Student: What is the target, and where does the binder sit?

Tutor: It is 7-carboxy-7-deazaguanine synthase from Bacteroidales, possibly just one domain. The modelled site spans strands, loops and a short helical stretch near the C-terminus.

Student: The target sequence is: MTYKINEIFYSLQGEGFWTGTPSIFIRFSGCNLQCAFCDTRHKEGNMMSEEEILNSTKKFPAKHVVLTGGEPSLFVKETLLEKLHAQGKFIAIETNGTHELPKGIDWVTLSPKNNFQQKADLILKHCDELKIVYTKAEFNPYLDIKAKHRYLQPCDTGNLAENKKILQATINFIKANPIWRLSLQTHKIIGVQ

The starting design, a 63-residue minibinder, is: NEYERLKRMIELTEQQIEVMYEFLLKARRQGNKEGEEIVENIIDQLWQRLARLQKQAAAEKSR

In silico complex, binder last:
């Protein structure tokens, strides 16, 4: 079994429930949403066997593996997940929710697109963590999804004044809707990578 | 297996706590009072999370 992998890297999880956790990121190439941003460059990657992937993940001392990329649910199979579990890994997936998940995922972070192209409907109905990037009050809260944890993350626009405005709006929204939690990028606040 | 999953979550939460104490020490050395307060609050929340996960794992083991 081979996969097209954009990169495998070791870093801290910067967002959501597992913020600050040492993590091995497996970035899959390819996505099922053909938006204006998804050009051919996001399909770049190296073909890797399961053994090559497992050799890469074995090098790092962390147990937290994050499946990410384009859309990892399109590609990942149970055999890879079983072998990662044999290494003692805890397997998280970051998904847009448009595809069924294989068995063996330990943690589901759902980040649905507010504006799916055409009929790309959300098919996942439950997750461990629903995380929405907050820009404006008019967003779909996905209250019909059974989520154990709900996070709003203030959008980083690259503009300091705009970011402060968005952060304040996010806080005000959470105060009015306390089912949501604030996702802070703690590593940026402290100045660590 | 839910018990094994909970055990893994406990381990990750313990790692989060360790990392956040390192962030706390860095914030203190920098004189970053805002960062210090934020990290202290996160540490308190993580200890509460750890206690809940340990209770859940004990209950799951008894099944």

Tutor: Its first helix makes most of the contacts, helped by the second. All structures and binding effects here are computed estimates that only experiments could confirm.

Student: If the binder carries I42H, is binding predicted to get stronger?

Tutor: Yes, the prediction is stronger. In the second helix, I42 packs against target T186, whereas histidine rests on target T19. A partly polar ring may suit this threonine-lined edge. The mutant becomes the current lead.

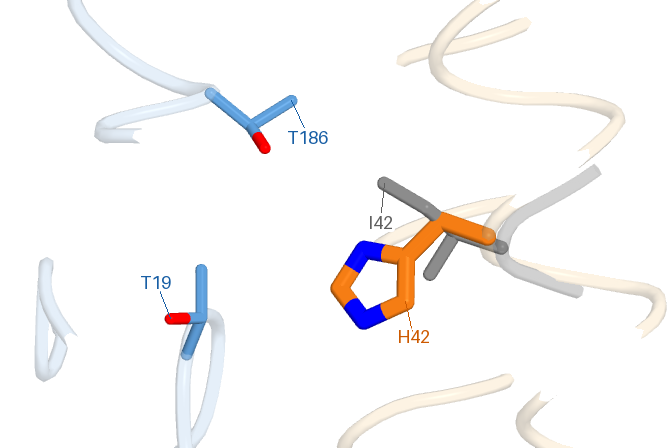
I42H beside target T19 and T186, with the old side chain gray, the new one orange and target residues blue. In every panel, a dashed line is a polar contact in that particular model; the description keeps to bonds found in a majority of the models.

Student: What impact does V19Y have?

Tutor: Predicted binding strength falls sharply. In the first helix, V19 lies against target G20. Tyrosine reaches target L12 and P22 instead, while the binder's L12 loses target T21 and its F23 loses target T186. The large ring probably disturbs the close fit.

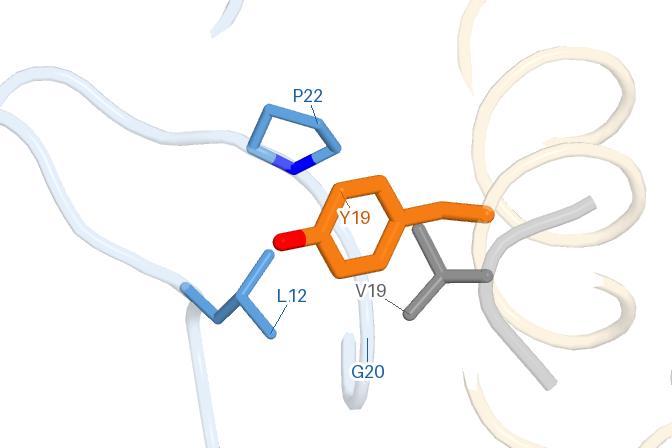
V19Y with target L12, G20 and P22.

Student: Is K26Q/V39S a worse binder than the current lead?

Tutor: Yes, it is predicted to bind worse. The binder's K26 lies against target V192, which glutamine only grazes; position 39, in the second helix, makes little contact either way. Binder F23 also loses contacts, and Q30 its hydrogen bond to the backbone of target I190. Neither change can be blamed alone.

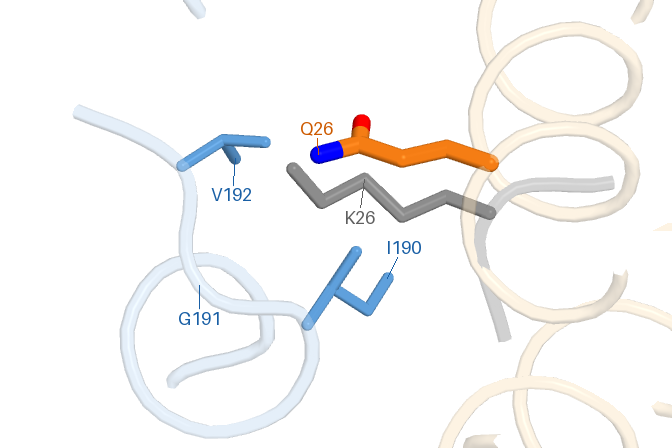
K26Q with target I190, G191 and V192.

Student: What is the net effect of M9L?

Tutor: A large predicted loss. The first helix's M9 nestles among target W18, F90 and W107, and with leucine the binder has no reliable placement. Methionine's slender, flexible chain may fit between these rings in a way that a branched one cannot.

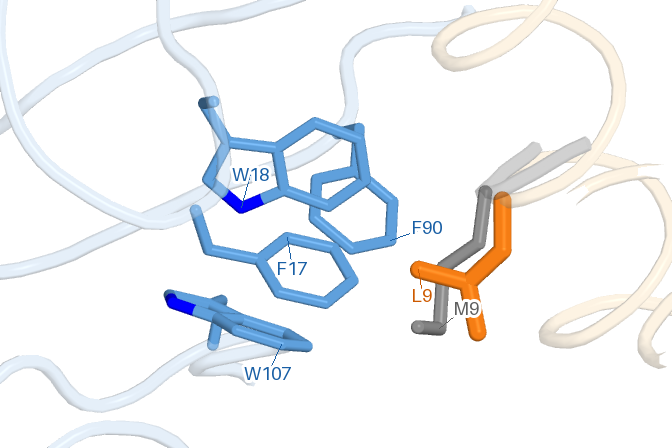
M9L with target F17, W18, F90 and W107.

Student: Would R49Q strengthen binding?

Tutor: No, it is expected to weaken greatly. From the second helix, R49 both lies against target F17 and hydrogen-bonds to its backbone. Glutamine keeps the packing but loses the bond, perhaps because it is too short.

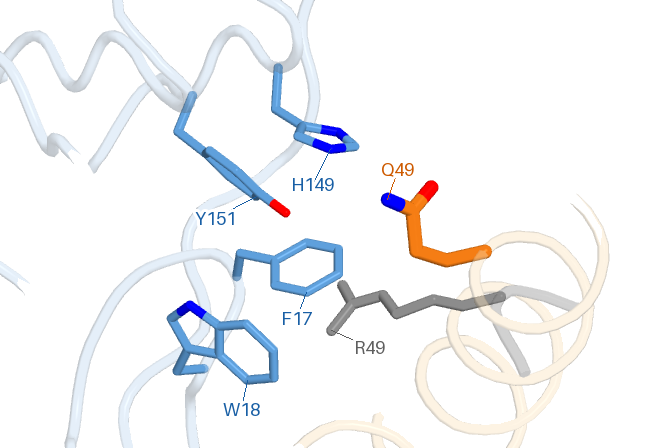
R49Q with target F17, W18, H149 and Y151.

Student: How does the binder's L12F affect binding strength?

Tutor: It decreases steeply in the prediction. This first-helix leucine is surrounded by target W18, T21, H64 and F90. Phenylalanine yields no dependable model of the complex, so overcrowding is plausible but unproven.

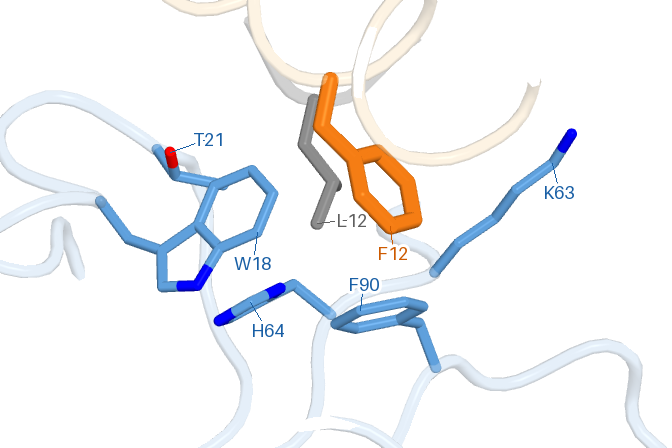
L12F with target W18, T21, K63, H64 and F90.

Student: Does A27I make it a worse binder?

Tutor: Yes, far worse, as modelled. A27, late in the first helix, just brushes target I190, and isoleucine finds no lasting contact. Binder K26 loses target V192, and Q30 its backbone hydrogen bond to target I190. The extra bulk may displace this end of the helix.

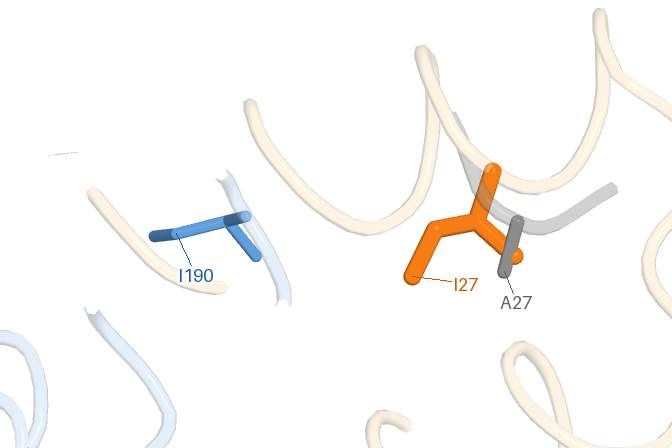
A27I with target I190.

Student: What does R5Y do overall?

Tutor: It gives a predicted net loss. Near the binder's N-terminus, R5 hydrogen-bonds to the backbone of target D106 and forms a salt bridge with target D128. Tyrosine keeps the hydrogen bond, packs against target F90 and D106, and ends the like-charge approach to target K148. That apparently doesn't repay the lost salt bridge.

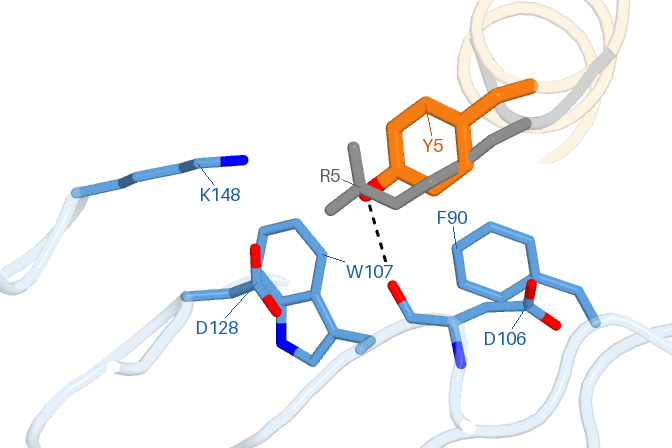
R5Y with target F90, D106, W107, D128 and K148.

Student: With R49Y, would binding get stronger?

Tutor: No, the prediction is much weaker. A ring might seem a natural partner for target F17, but the binder's position becomes uncertain. Together with glutamine, this suggests that arginine's reach and backbone hydrogen bond are hard to replace.

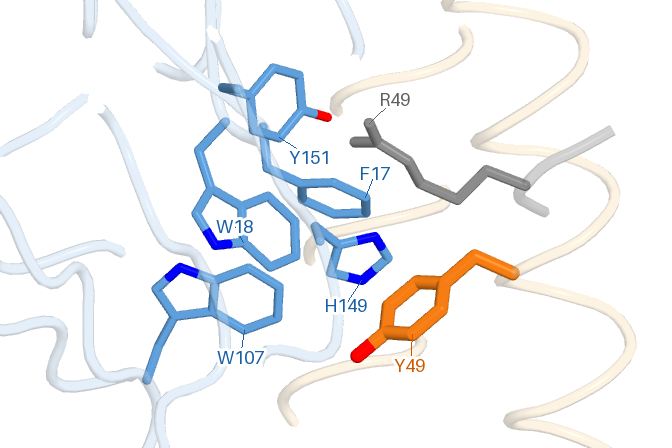
R49Y with target F17, W18, W107, H149 and Y151.

Student: What is the impact of V19K?

Tutor: Computed binding strength drops heavily. Valine sits against target G20, while lysine gives no trustworthy arrangement to inspect. Like tyrosine, it is probably too large for a spot so near the target's backbone, and burying its charge could add to the cost.

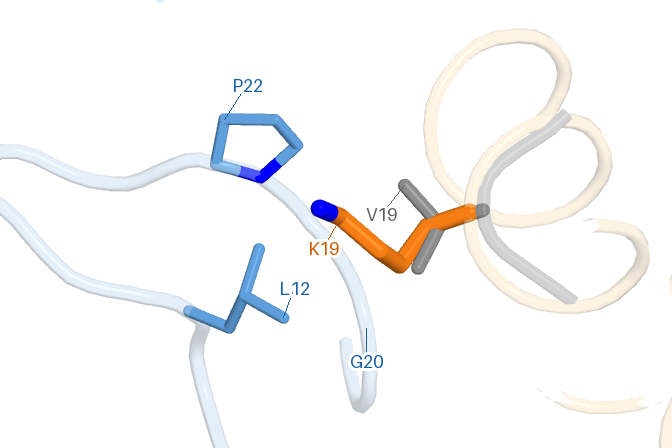
V19K laid onto the earlier design's pose, with target L12, G20 and P22.

Student: Is the binder worse after E11K?

Tutor: Yes, it is expected to bind worse. The first helix's E11 lies against target K63 and forms a salt bridge with it. Lysine holds no consistent contact, presumably because the two positive charges repel.

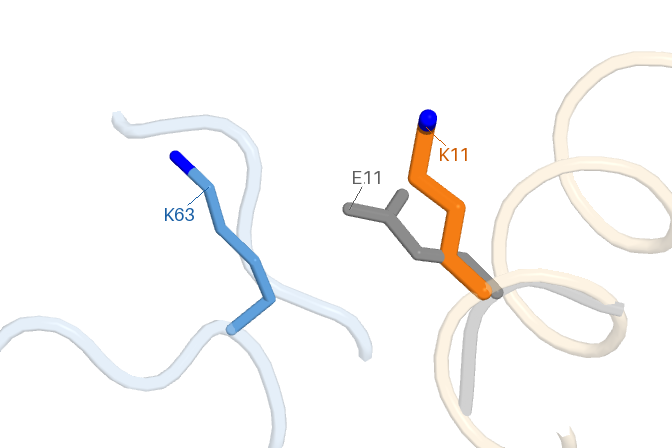
E11K with target K63.

Student: What is the net effect of R8M?

Tutor: A predicted gain. One turn earlier in that helix, R8 packs against target F90 but brings its positive charge close to target K63. Methionine keeps F90 and also packs against target K63 and K89. It probably relieves repulsion while matching the lysines' hydrocarbon stems. This mutant, which retains I42H, is now the current lead.

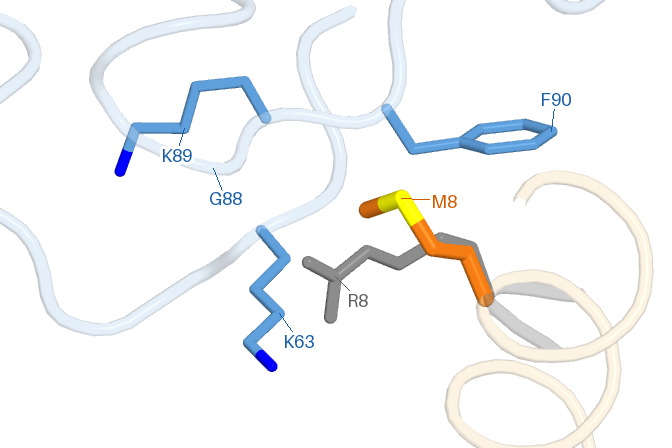
R8M with target K63, G88, K89 and F90.

Student: Would V19I/N32Y make binding stronger?

Tutor: No, it weakens in the prediction. In the current lead, V19 packs against target L12 and G20, which isoleucine only skims. In the binder's loop, tyrosine packs against target I189 and I190, where N32 hardly reaches I189. The earlier results at position 19 make isoleucine a suspect, but the two changes aren't separated.

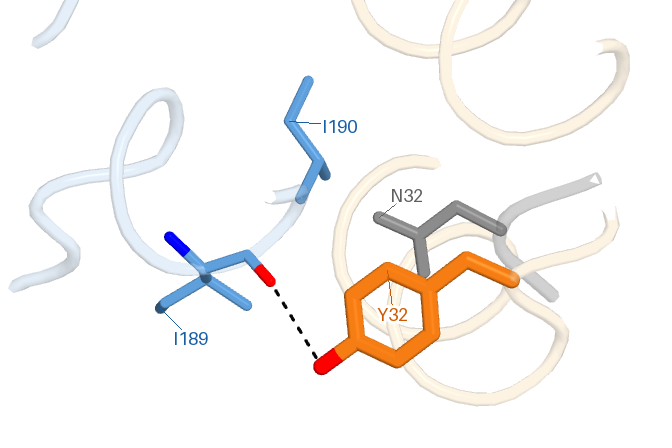
N32Y with target I189 and I190.

Student: How does M9F affect binding?

Tutor: Its predicted strength decreases greatly. Phenylalanine keeps target W18, F90 and W107 but loses target F17, which methionine touches in the current lead. That small difference hardly explains the size of the drop. As with leucine, shape and flexibility seem to matter beyond hydrophobicity.

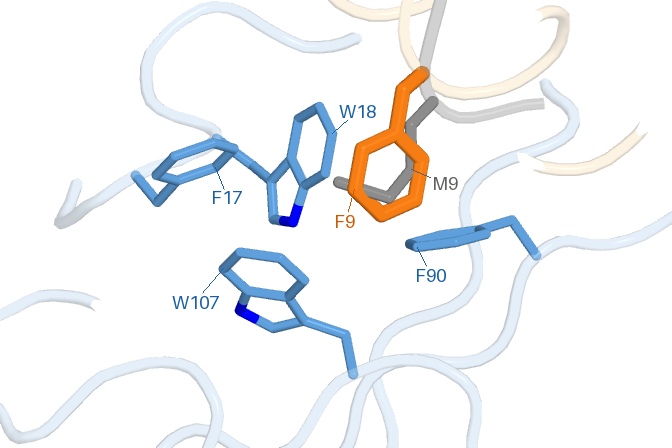
M9F with target F17, W18, F90 and W107.

Student: Is E11Y/M20F worse than the current lead?

Tutor: No, it is predicted to bind better. Tyrosine gives up the salt bridge to target K63 but still lies against it. Midway along the first helix, M20 touches target T19, while phenylalanine extends to target L184 and T186 too. Binder H42 also gains target L184. Broader packing may explain the gain, though neither change is tested alone. Both are carried forward in the current lead.

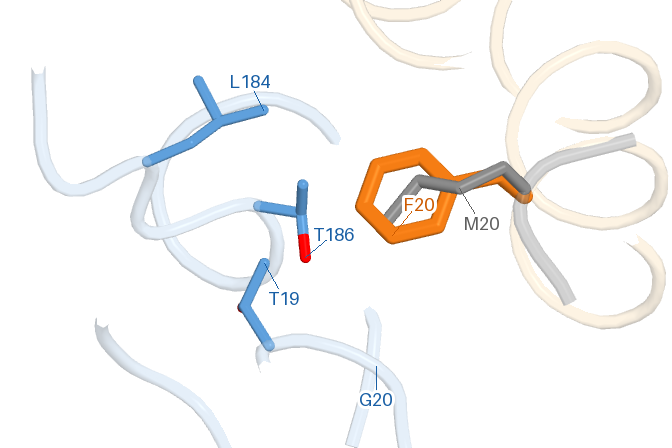
M20F with target T19, G20, L184 and T186.

Student: What is the overall effect of Q16A?

Tutor: A net loss in computed binding. In the first helix, Q16 hydrogen-bonds to the backbone of target F17 and T19 and packs against target W18 and T21. Alanine cannot make those bonds and only grazes the surface, probably leaving backbone groups without a partner.

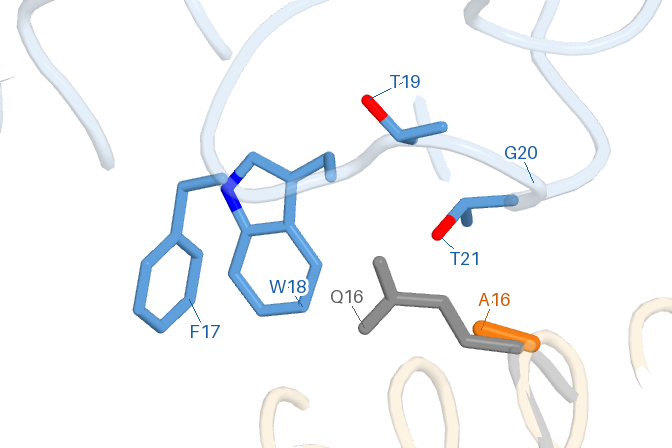
Q16A with target F17, W18, T19, G20 and T21.

Student: If the binder carries I38T, does binding get stronger?

Tutor: No, it is predicted to stay about the same. In the second helix, I38 packs against target L184 and I189. Threonine keeps only I189, while binder V39 gains target I190, perhaps compensating. The current lead keeps isoleucine.

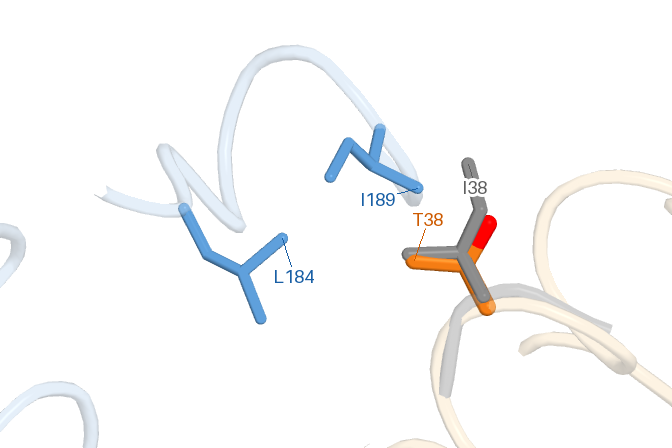
I38T with target L184 and I189.

Student: Which design is best overall?

Tutor: The one carrying R8M/E11Y/M20F/I42H. It is predicted to bind far better than the start, with a confidently modelled interface.

Its sequence is: NEYERLKMMIYLTEQQIEVFYEFLLKARRQGNKEGEEIVENHIDQLWQRLARLQKQAAAEKSR

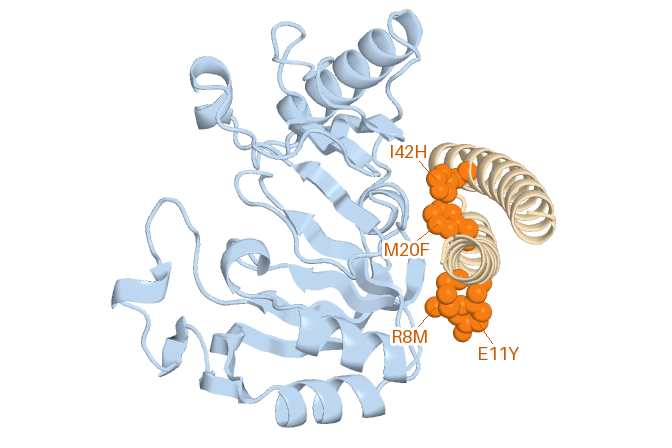
The whole final complex, with the target pale blue, the binder pale orange and side chains that differ from the start as orange spheres.

Student: So what does this target want from a binder?

Tutor: The predictions favor a closely fitted hydrophobic face: flexible M9 among target W18, F90 and W107, leucine at 12 beside it, compact V19 against target G20, and small A27 near target I190. Binder F23, never varied, spans target L12, T186, I190 and V192.

They also favor long polar side chains as anchors: Q16 and R49 for the backbone of the target's F17 loop, and R5 for target D128. Near target K63 they prefer uncharged packing from M8, with Y11 supported only in combination with F20, which reaches target L184. Histidine is favored over isoleucine at 42, and position 38 tolerates threonine.

They argue against extra bulk at binder positions 12, 19 and 27, branched or aromatic replacements for M9, positive charge facing target K63, and giving up the backbone hydrogen bonds.